# Fitting a helical minibinder to a DUF2147 protein

The chemical problem at this site is how to cover exposed hydrocarbon while accommodating the charges around it. The target, a DUF2147 domain-containing protein from Pseudomonadota, presents a run of hydrophobic side chains across a loop and its adjoining strands, bordered by lysine, arginine and tyrosine.

Target sequence: MTSLPSRLCAVACAAGLALPAFAQSMSPVGAWNTIDDETKKVKSMVRITEKDGVLSGTVEKIVDPAKQDSKCDECAGDDPRKGKPVIGMTILTDLKKESDTVWSGGKILDPNNGKSYNAKVTVIDGGRKLEMRGSILFIGRTQTWVRAE

Starting binder sequence: SNIFDELFDLLDDLEDAVDKGEAGEKKKKEFKQEIREFRMAVRLAKKLVGDDKKVQKELKKAYDKMKKEKDPKKKKKLFWDLQEKVAEIVKENQ

This is the structural model for those sequences.
């Protein structure tokens, strides 16, 4: 019983348990509601996950009942996602941490037009929101996503 | 006239309209930055493919569609589509 609580506490607080909990709170990892810029309503839910320091995002839900069977028909012919269902599709890839709040260097697919954009994510509002910037060259737009649970 | 010259004229007109408009100073700065970025993309596209008749025809089609649109919401989307098209041209020809 030699300092097990203090060794586990020190490791957990400094490197283990505290760090993963803080990283998830300010991390893009988790479920996000995407917001339609014009209507300000939730369009979909995207789940961001991490593997080996690289983030990816998959469409879990689409709000519009008429679009539940949507497919990426406009995806490029050599894109393996062409003609595949949008629900379950990985649309965000290759994000890597740039700073405490920024992940960049990724790609995001808009399955409605089949276009891929350079992706940069900034976590804001204490981890409750993120800014998703999609761009081609230096021309782009930023959307705000809201954490869904 | 050349579509790139029409695009530069459009950008000049937009910048003048922003300067004379009633939007707040923060919104004016944001739109001016968008105009500067788009102007740079147009410059690069002209340098890379300025003599390409196919590219000019594609840009002219997108420009005319945006210019004809009367609904402000649809016109804004067409302006974004035009910006993306120019950026794609630059990316594909660098």
């Amino acid at each position: 019983m030699t300092s097990l609580p203090s060794r586990l506490c020190a490791v957990a607080c400094a490197a283990g348990l505290a760090l993963p909990a803080f990283a998830q709170s300010m991390s893009p990892v988790g479920a996000w509601n995407t917001i339609d810029d014009e209507t300000k309503k939730v369009k979909s839910m995207v789940r961001i996950t991490e593997k080996d320091g690289v983030l990816s995002g998959t469409v879990e839900k689409i709000v519009d009942p008429a679009k539940q069977d949507s497919k990426c028909d406009e995806c490029a012919g050599d894109d393996p996602r062409k003609g595949k269902p949008v629900i379950g599709m990985t649309i965000l890839t290759d994000l890597k941490k740039e700073s405490d709040t920024v992940w960049s260097g990724g790609k995001i697919l808009d399955p409605n037009n089949g276009k891929s954009y350079n992706a940069k994510v900034t976590v804001i509002d204490g981890g409750r929101k993120l800014e998703m910037r999609g761009s081609i060259l230096f021309i782009g737009r930023t959307q705000t996503w809201v954490r869904a649970e | 006239s050349n579509i790139f010259d029409e695009l530069f004229d459009l950008l000049d007109d937009l910048e003048d309209a922003v300067d004379k408009g009633e939007a707040g100073e923060k919104k004016k700065k944001e739109f001016k930055q968008e105009i500067r970025e788009f102007r740079m993309a147009v410059r690069l596209a002209k340098k890379l493919v300025g003599d390409d008749k196919k590219v000019q025809k594609e840009l002219k089609k997108a420009y005319d569609k945006m210019k004809k649109e009367k609904d402000p919401k649809k016109k804004k989307k067409l302006f974004w589509d035009l910006q993306e098209k120019v950026a794609e041209i630059v990316k594909e020809n660098q």

All structures and changes in binding here are computed, and none is measured at the bench. Each variant is compared with the parent sequence, meaning the best design so far. The binder has 94 residues, so higher residue numbers always belong to the target, and lower ones are the binder's unless I say otherwise.

## Around the target's Phe138 loop

According to the structural model, Phe38Pro together with Val90Leu greatly decreases binding. In the parent, Phe38 in helix 2 only grazes Ile139, while Val90 in helix 4 rests against Leu137. The variant has no reliable bound arrangement. Proline probably disrupts the helix, though the larger leucine could also contribute.

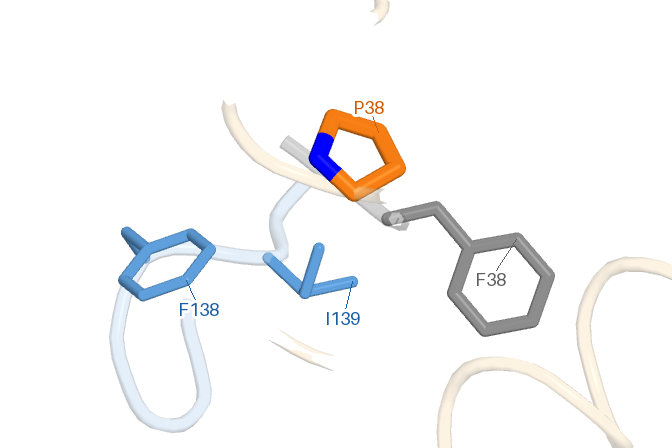
Phe38Pro near the target's Phe138 and Ile139, overlaid on the parent's pose, with the old side chain gray, the new one orange and target residues blue. Dashes in these pictures mark polar contacts in a single prediction; the text goes by what most predictions agree on, which may be fewer bonds.

For Glu37Phe with Trp80Phe, the model expects binding to fall sharply, and it cannot place the binder with confidence. Glu37 in helix 2 originally lies against Phe138, and Trp80 in helix 4 covers Gly140 and Arg141. One replacement removes a charge and the other shrinks a ring system, so the cause is ambiguous.

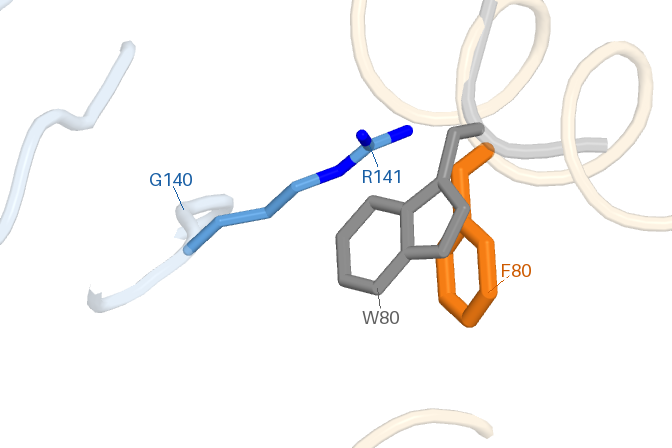
Trp80Phe beside the target's Gly140 and Arg141, overlaid on the parent's pose.

Once Ala87Leu is introduced, the binder is predicted to become much weaker. The methyl group of Ala87, in helix 4, sits against Ile136 and Ile139, and with leucine no convincing complex emerges. Leucine suits these neighbors chemically, so I infer that there is too little room for it.

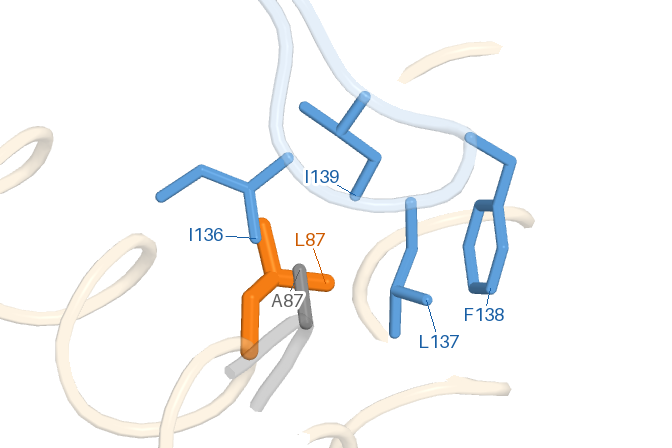
Ala87Leu beside the target's Ile136 through Ile139.

When it comes to Ala41Ser, predicted binding gets worse. Ala41 in helix 2 nestles against Phe138 and Ile139, whereas serine only brushes the loop, and Glu88 also loses contact with Ile136. A hydroxyl is probably costly to bury among side chains that cannot hydrogen bond with it.

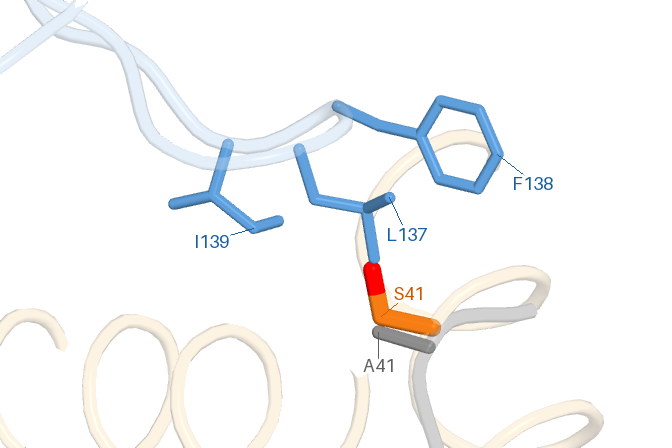
Ala41Ser near the target's Leu137, Phe138 and Ile139.

Introducing Met40Arg increases the computed affinity. Both side chains lie against Phe138 from helix 2, and Glu84 gains a contact with Ile136. Arginine can lay its aliphatic stem or guanidinium group against an aromatic ring while staying partly solvated, which may explain the gain. Arg40 joins the parent sequence.

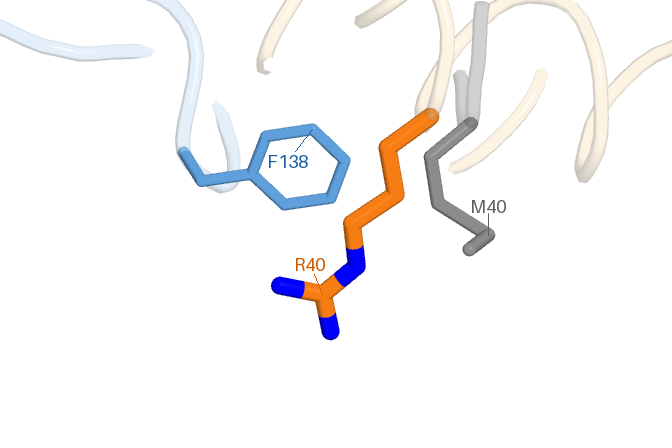
Met40Arg beside the target's Phe138.

## Where the helices meet the target's strands

After Trp80Tyr and Ala87Leu, the binder is expected to bind far more loosely. The parent's contacts, from Trp80 to Gly140 and Arg141 and from Ala87 to Ile136 and Ile139, give way to an uncertain placement. Leu87 is already damaging alone, so this says little about tyrosine.

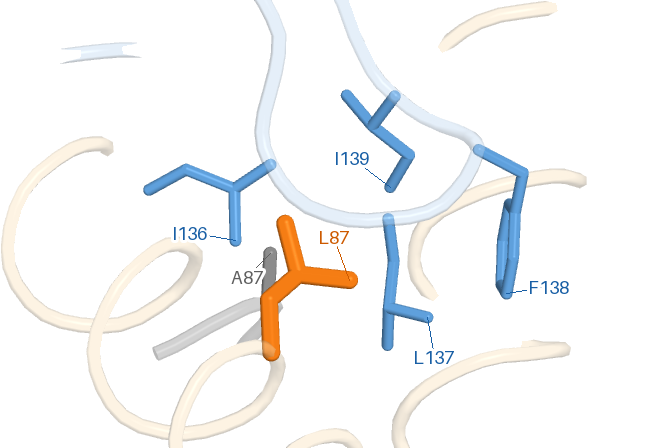
Ala87Leu with the target's Ile136 through Ile139.

The model indicates that Glu84Arg with Ala87Val strongly decreases binding, again leaving no dependable complex. Glu84 in helix 4 has a salt bridge to Lys115 and a hydrogen bond to Tyr117, and it touches Ile136. Arginine would face that lysine with a like charge, while branched valine could crowd the space Ala87 occupies. Either could be responsible.

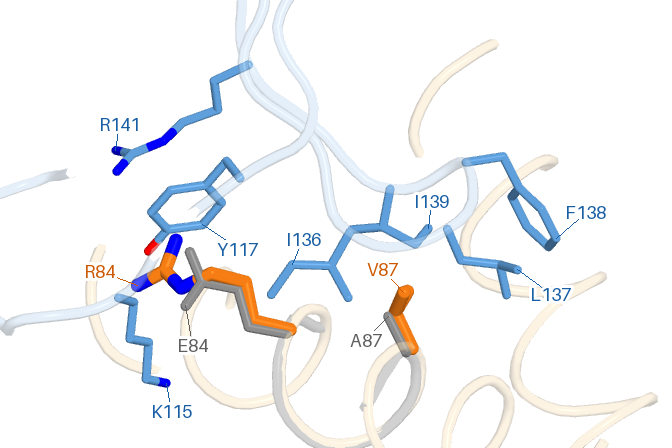
Glu84Arg and Ala87Val near the target's Lys115, Tyr117, Ile136 and Ile139, overlaid on the parent's pose.

For Ala41Ser, now on the Arg40 parent, binding is expected to fall steeply. Serine again trades close packing on Phe138 and Ile139 for glancing contact. Along helix 4, Gln83 reaches Ile139, Ala87 reaches Leu137 and Lys91 reaches Ile136, while Glu84 leaves Ile136. These new contacts apparently cannot make up for a polar group at position 41.

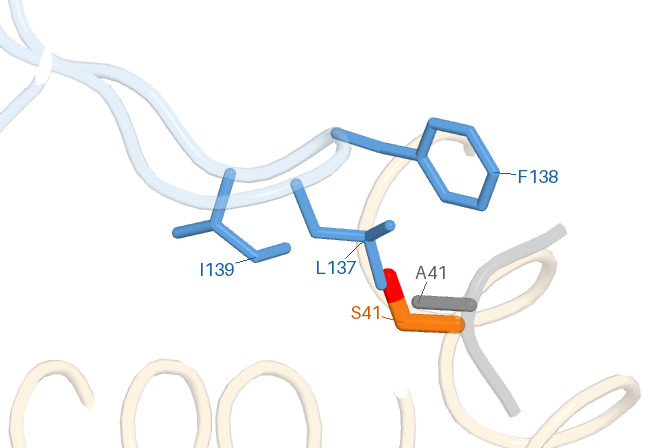
Ala41Ser facing the target's Leu137, Phe138 and Ile139.

With Trp80Leu in place, the modelled binder becomes weaker. Leucine still touches Arg141 but no longer covers Gly140. Glycine leaves the strand's backbone exposed, and a broad, flat indole probably covers that surface better than a short, branched chain.

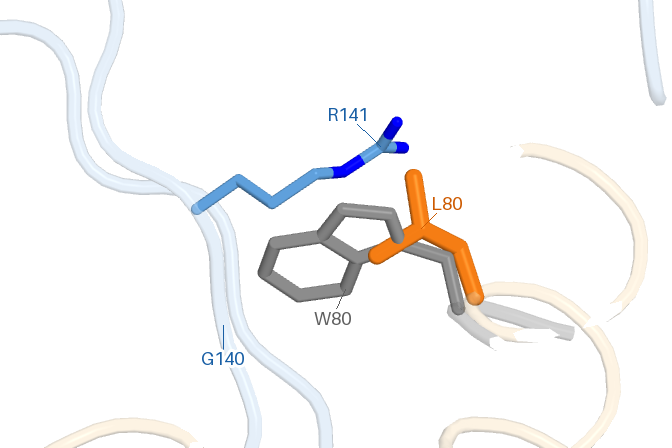
Trp80Leu beside the target's Gly140 and Arg141.

As for Glu34Gln with Glu84Val, predicted binding gets better. Position 34 in helix 2 makes no lasting target contact in either form. Val84 gives up the salt bridge to Lys115 and the hydrogen bond to Tyr117, and sits against Lys115 and Ile136. Trp80 now touches Tyr117 and hydrogen bonds to it, while Ala87 shifts from Ile139 to Leu137.

Nonpolar packing may be worth more here than glutamate's polar bonds, although the charge removed at position 34 could also matter. Both replacements enter the parent sequence.

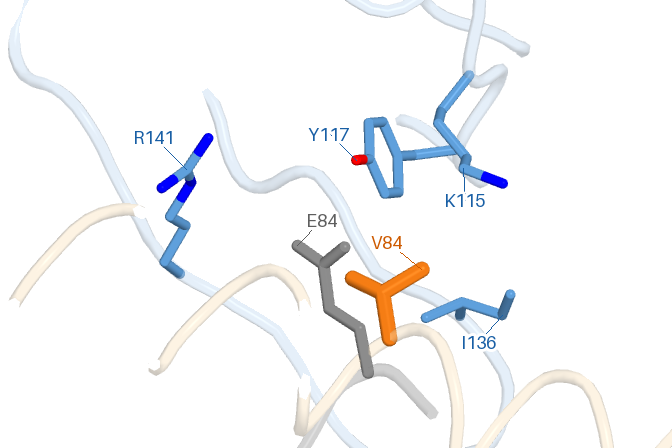
Glu84Val among the target's Lys115, Tyr117, Ile136 and Arg141.

## The two ends of helix 4

Introducing Glu88Leu and Lys91Arg leaves the predicted affinity about unchanged. Leu88 keeps the contact with Ile136 but loses the salt bridge to Lys115, and Arg91 only skims Ile136 and Leu137, which lysine lies against. Ala87 moves back from Leu137 to Ile139, and Glu37 leaves Phe138. The salt bridge appears dispensable in this combination, and the parent is kept.

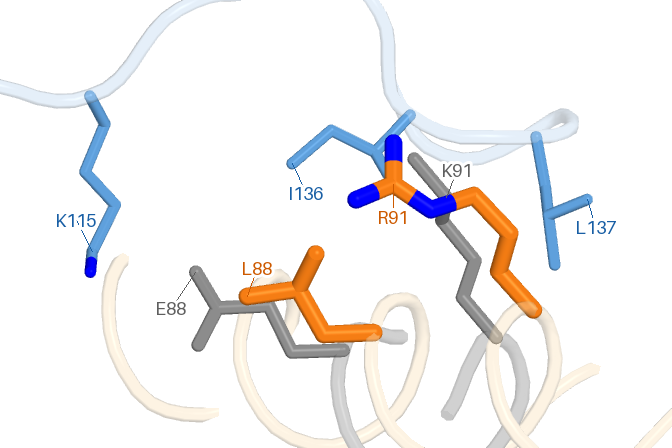
Glu88Leu and Lys91Arg near the target's Lys115, Ile136 and Leu137.

After Lys73Tyr and Lys91Leu, the binder is predicted to bind more tightly. Near the start of helix 4, Lys73 touches the target's Glu38, and tyrosine extends this contact to the target's Asp37. At the other end, Leu91 covers Ile136 and Leu137 as lysine does, but without bringing a charge to a hydrophobic patch.

Either change could explain the gain, which comes even though Glu88 leaves Ile136 and the binder's Asp71 approaches the like charge of the target's Glu38. Both replacements are carried forward.

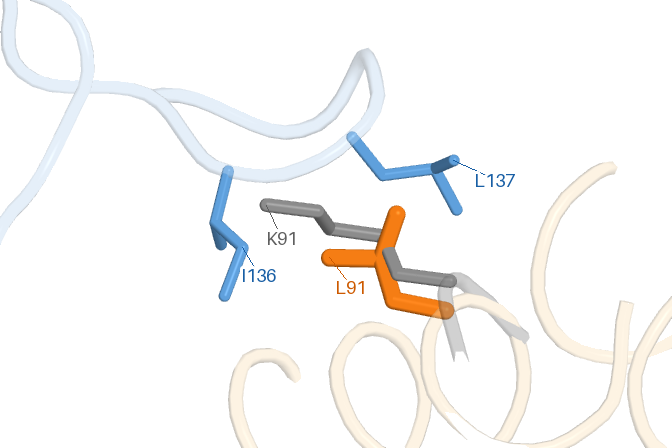
Lys91Leu beside the target's Ile136 and Leu137.

According to the model, Phe38Glu with Asp71Glu leaves binding essentially unaffected. The binder's position 38 still only grazes Ile139, and its loop position 71 still holds a negative charge near the target's Glu38. Ile139 gains Ala87 as a neighbor and loses Ala41 and Gln83. Position 38 seems not to need its ring, and the parent stays as it is.

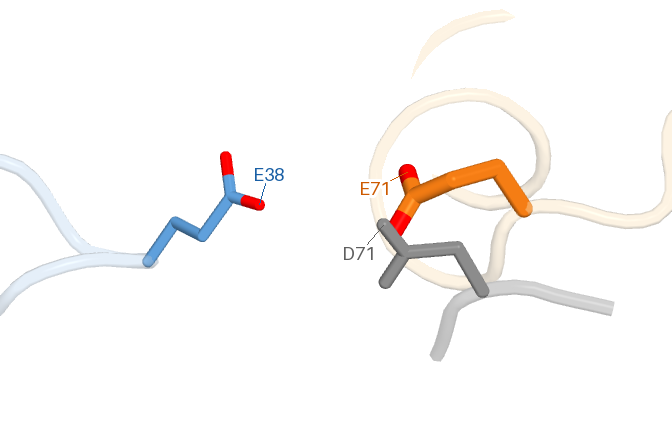
The binder's Asp71Glu near the target's Glu38.

## The hydrophobic patch and its basic rim

For Ala87Thr with Glu88Arg, the model expects a large fall in binding. Threonine adds Ile139 to alanine's contacts with Ile136 and Leu137, but Ala41 and Gln83 lose Ile139, and Val84 loses Lys115. Arg88 forfeits the salt bridge to Lys115 and only brushes Ser116 and Ile136. Crowding at 87 and charge repulsion at 88 are both plausible causes.

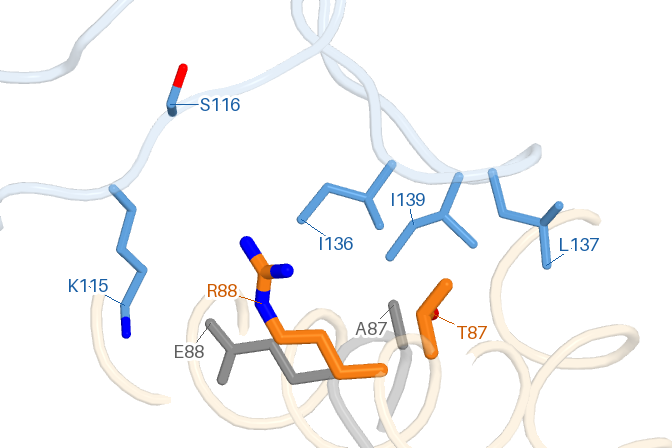
Ala87Thr and Glu88Arg near the target's Lys115, Ser116, Ile136, Leu137 and Ile139.

Once Glu37Gly and Glu88Asn are introduced, the binder is predicted to be weaker. In this parent, Glu37 pairs with Arg133 and lies against Phe138 and Ile139, while Glu88 pairs with Lys115. Both salt bridges vanish, leaving only light contacts. Ala41 also loses Phe138, and Val84 loses Lys115 and Ile136. Glycine may loosen helix 2 as well, but the effects cannot be separated.

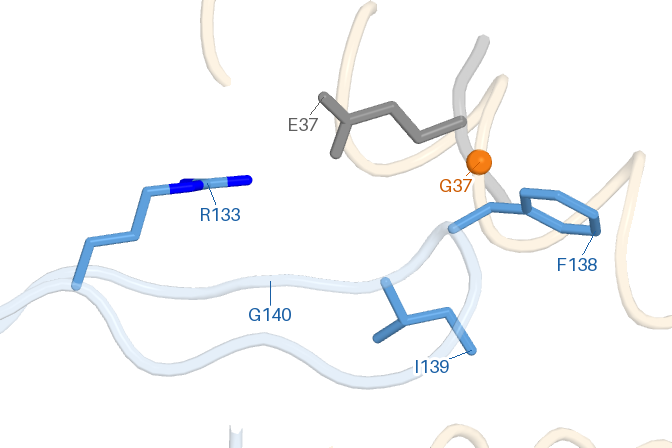
Glu37Gly near the target's Arg133, Phe138, Ile139 and Gly140.

When it comes to Trp80Phe alone, modelled binding gets much worse. Tryptophan here spans Tyr117, Ile139, Gly140 and Arg141, whereas phenylalanine reaches only the last two. Ala87 gains Ile139, but Gln83 loses it, and the salt bridge from Glu37 to Arg133 breaks. As with leucine, the smaller side chain seems unable to cover enough surface, aromatic though it is.

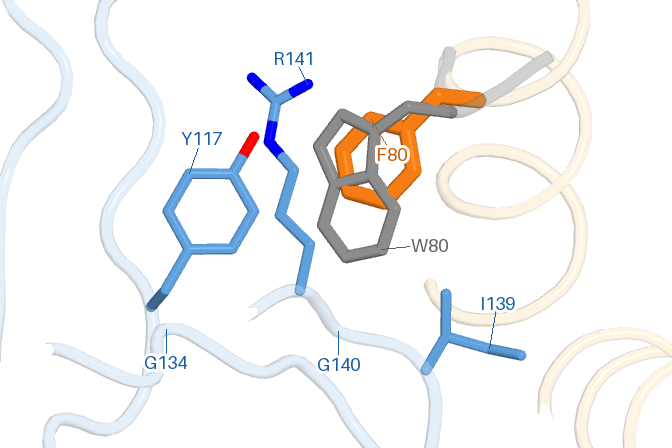
Trp80Phe among the target's Tyr117, Ile139, Gly140 and Arg141.

Introducing Ala87Glu and Val90Pro greatly decreases the computed affinity, and the binder has no trustworthy placement. The parent's Ala87 touches Ile136 and Leu137, and Val90 touches Leu137. Glutamate would push bulk and charge into that patch, while proline would remove a backbone hydrogen bond from helix 4. Either might be enough.

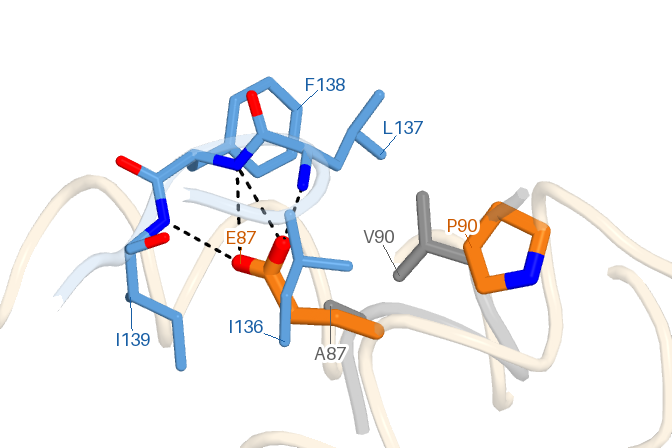
Ala87Glu and Val90Pro near the target's Ile136 through Ile139, overlaid on the parent's pose.

After Glu88Asp, the binder is expected to bind much as before. The shorter acid keeps the salt bridge to Lys115, probably because lysine is flexible enough to adjust. The parent retains Glu88.

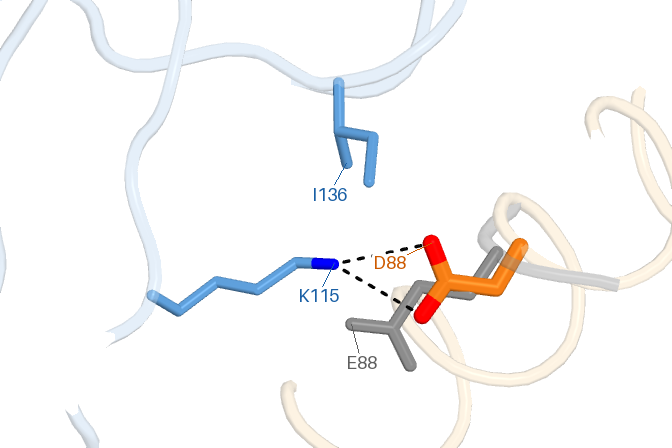
Glu88Asp near the target's Lys115 and Ile136.

## The interface as a whole

The best design carries Glu34Gln, Met40Arg, Lys73Tyr, Glu84Val and Lys91Leu. It is predicted to bind far better than the starting binder, with a confidently modelled interface.

Final binder sequence: SNIFDELFDLLDDLEDAVDKGEAGEKKKKEFKQQIREFRRAVRLAKKLVGDDKKVQKELKKAYDKMKKEKDPYKKKKLFWDLQVKVAEIVLENQ

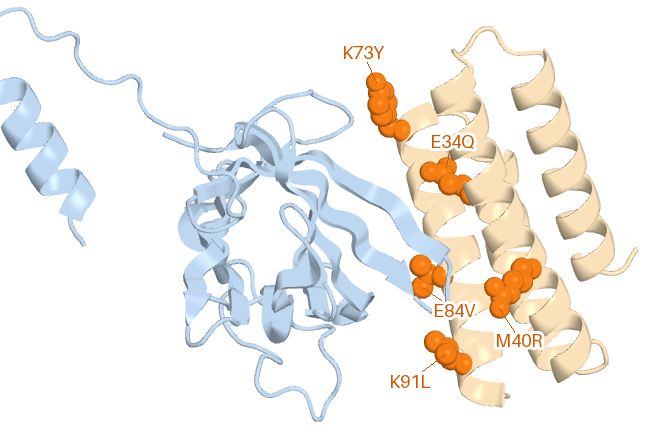
The final complex, with the target pale blue, the binder pale orange and the side chains that differ from the start as orange spheres.

The predictions favor small nonpolar side chains where the helices meet the target's Ile136 through Ile139, with alanine at binder positions 41 and 87. They also favor a broad tryptophan at 80, reaching from Tyr117 to Arg141, and arginine over methionine at 40, against Phe138. Val84, Leu91 and Tyr73 belong to favorable pairs of replacements, so their individual value is less certain. Leu44 and Val90 add nonpolar cover over Phe138 and Leu137.

At the rim, Glu37 complements Arg133 and either acid at 88 complements Lys115, although that second salt bridge does not appear essential. The clearest things to avoid are serine at 41, extra bulk at 87 and a smaller side chain at 80. Prolines within the helices and arginines facing Lys115 also look unfavorable, though that evidence comes only from paired replacements.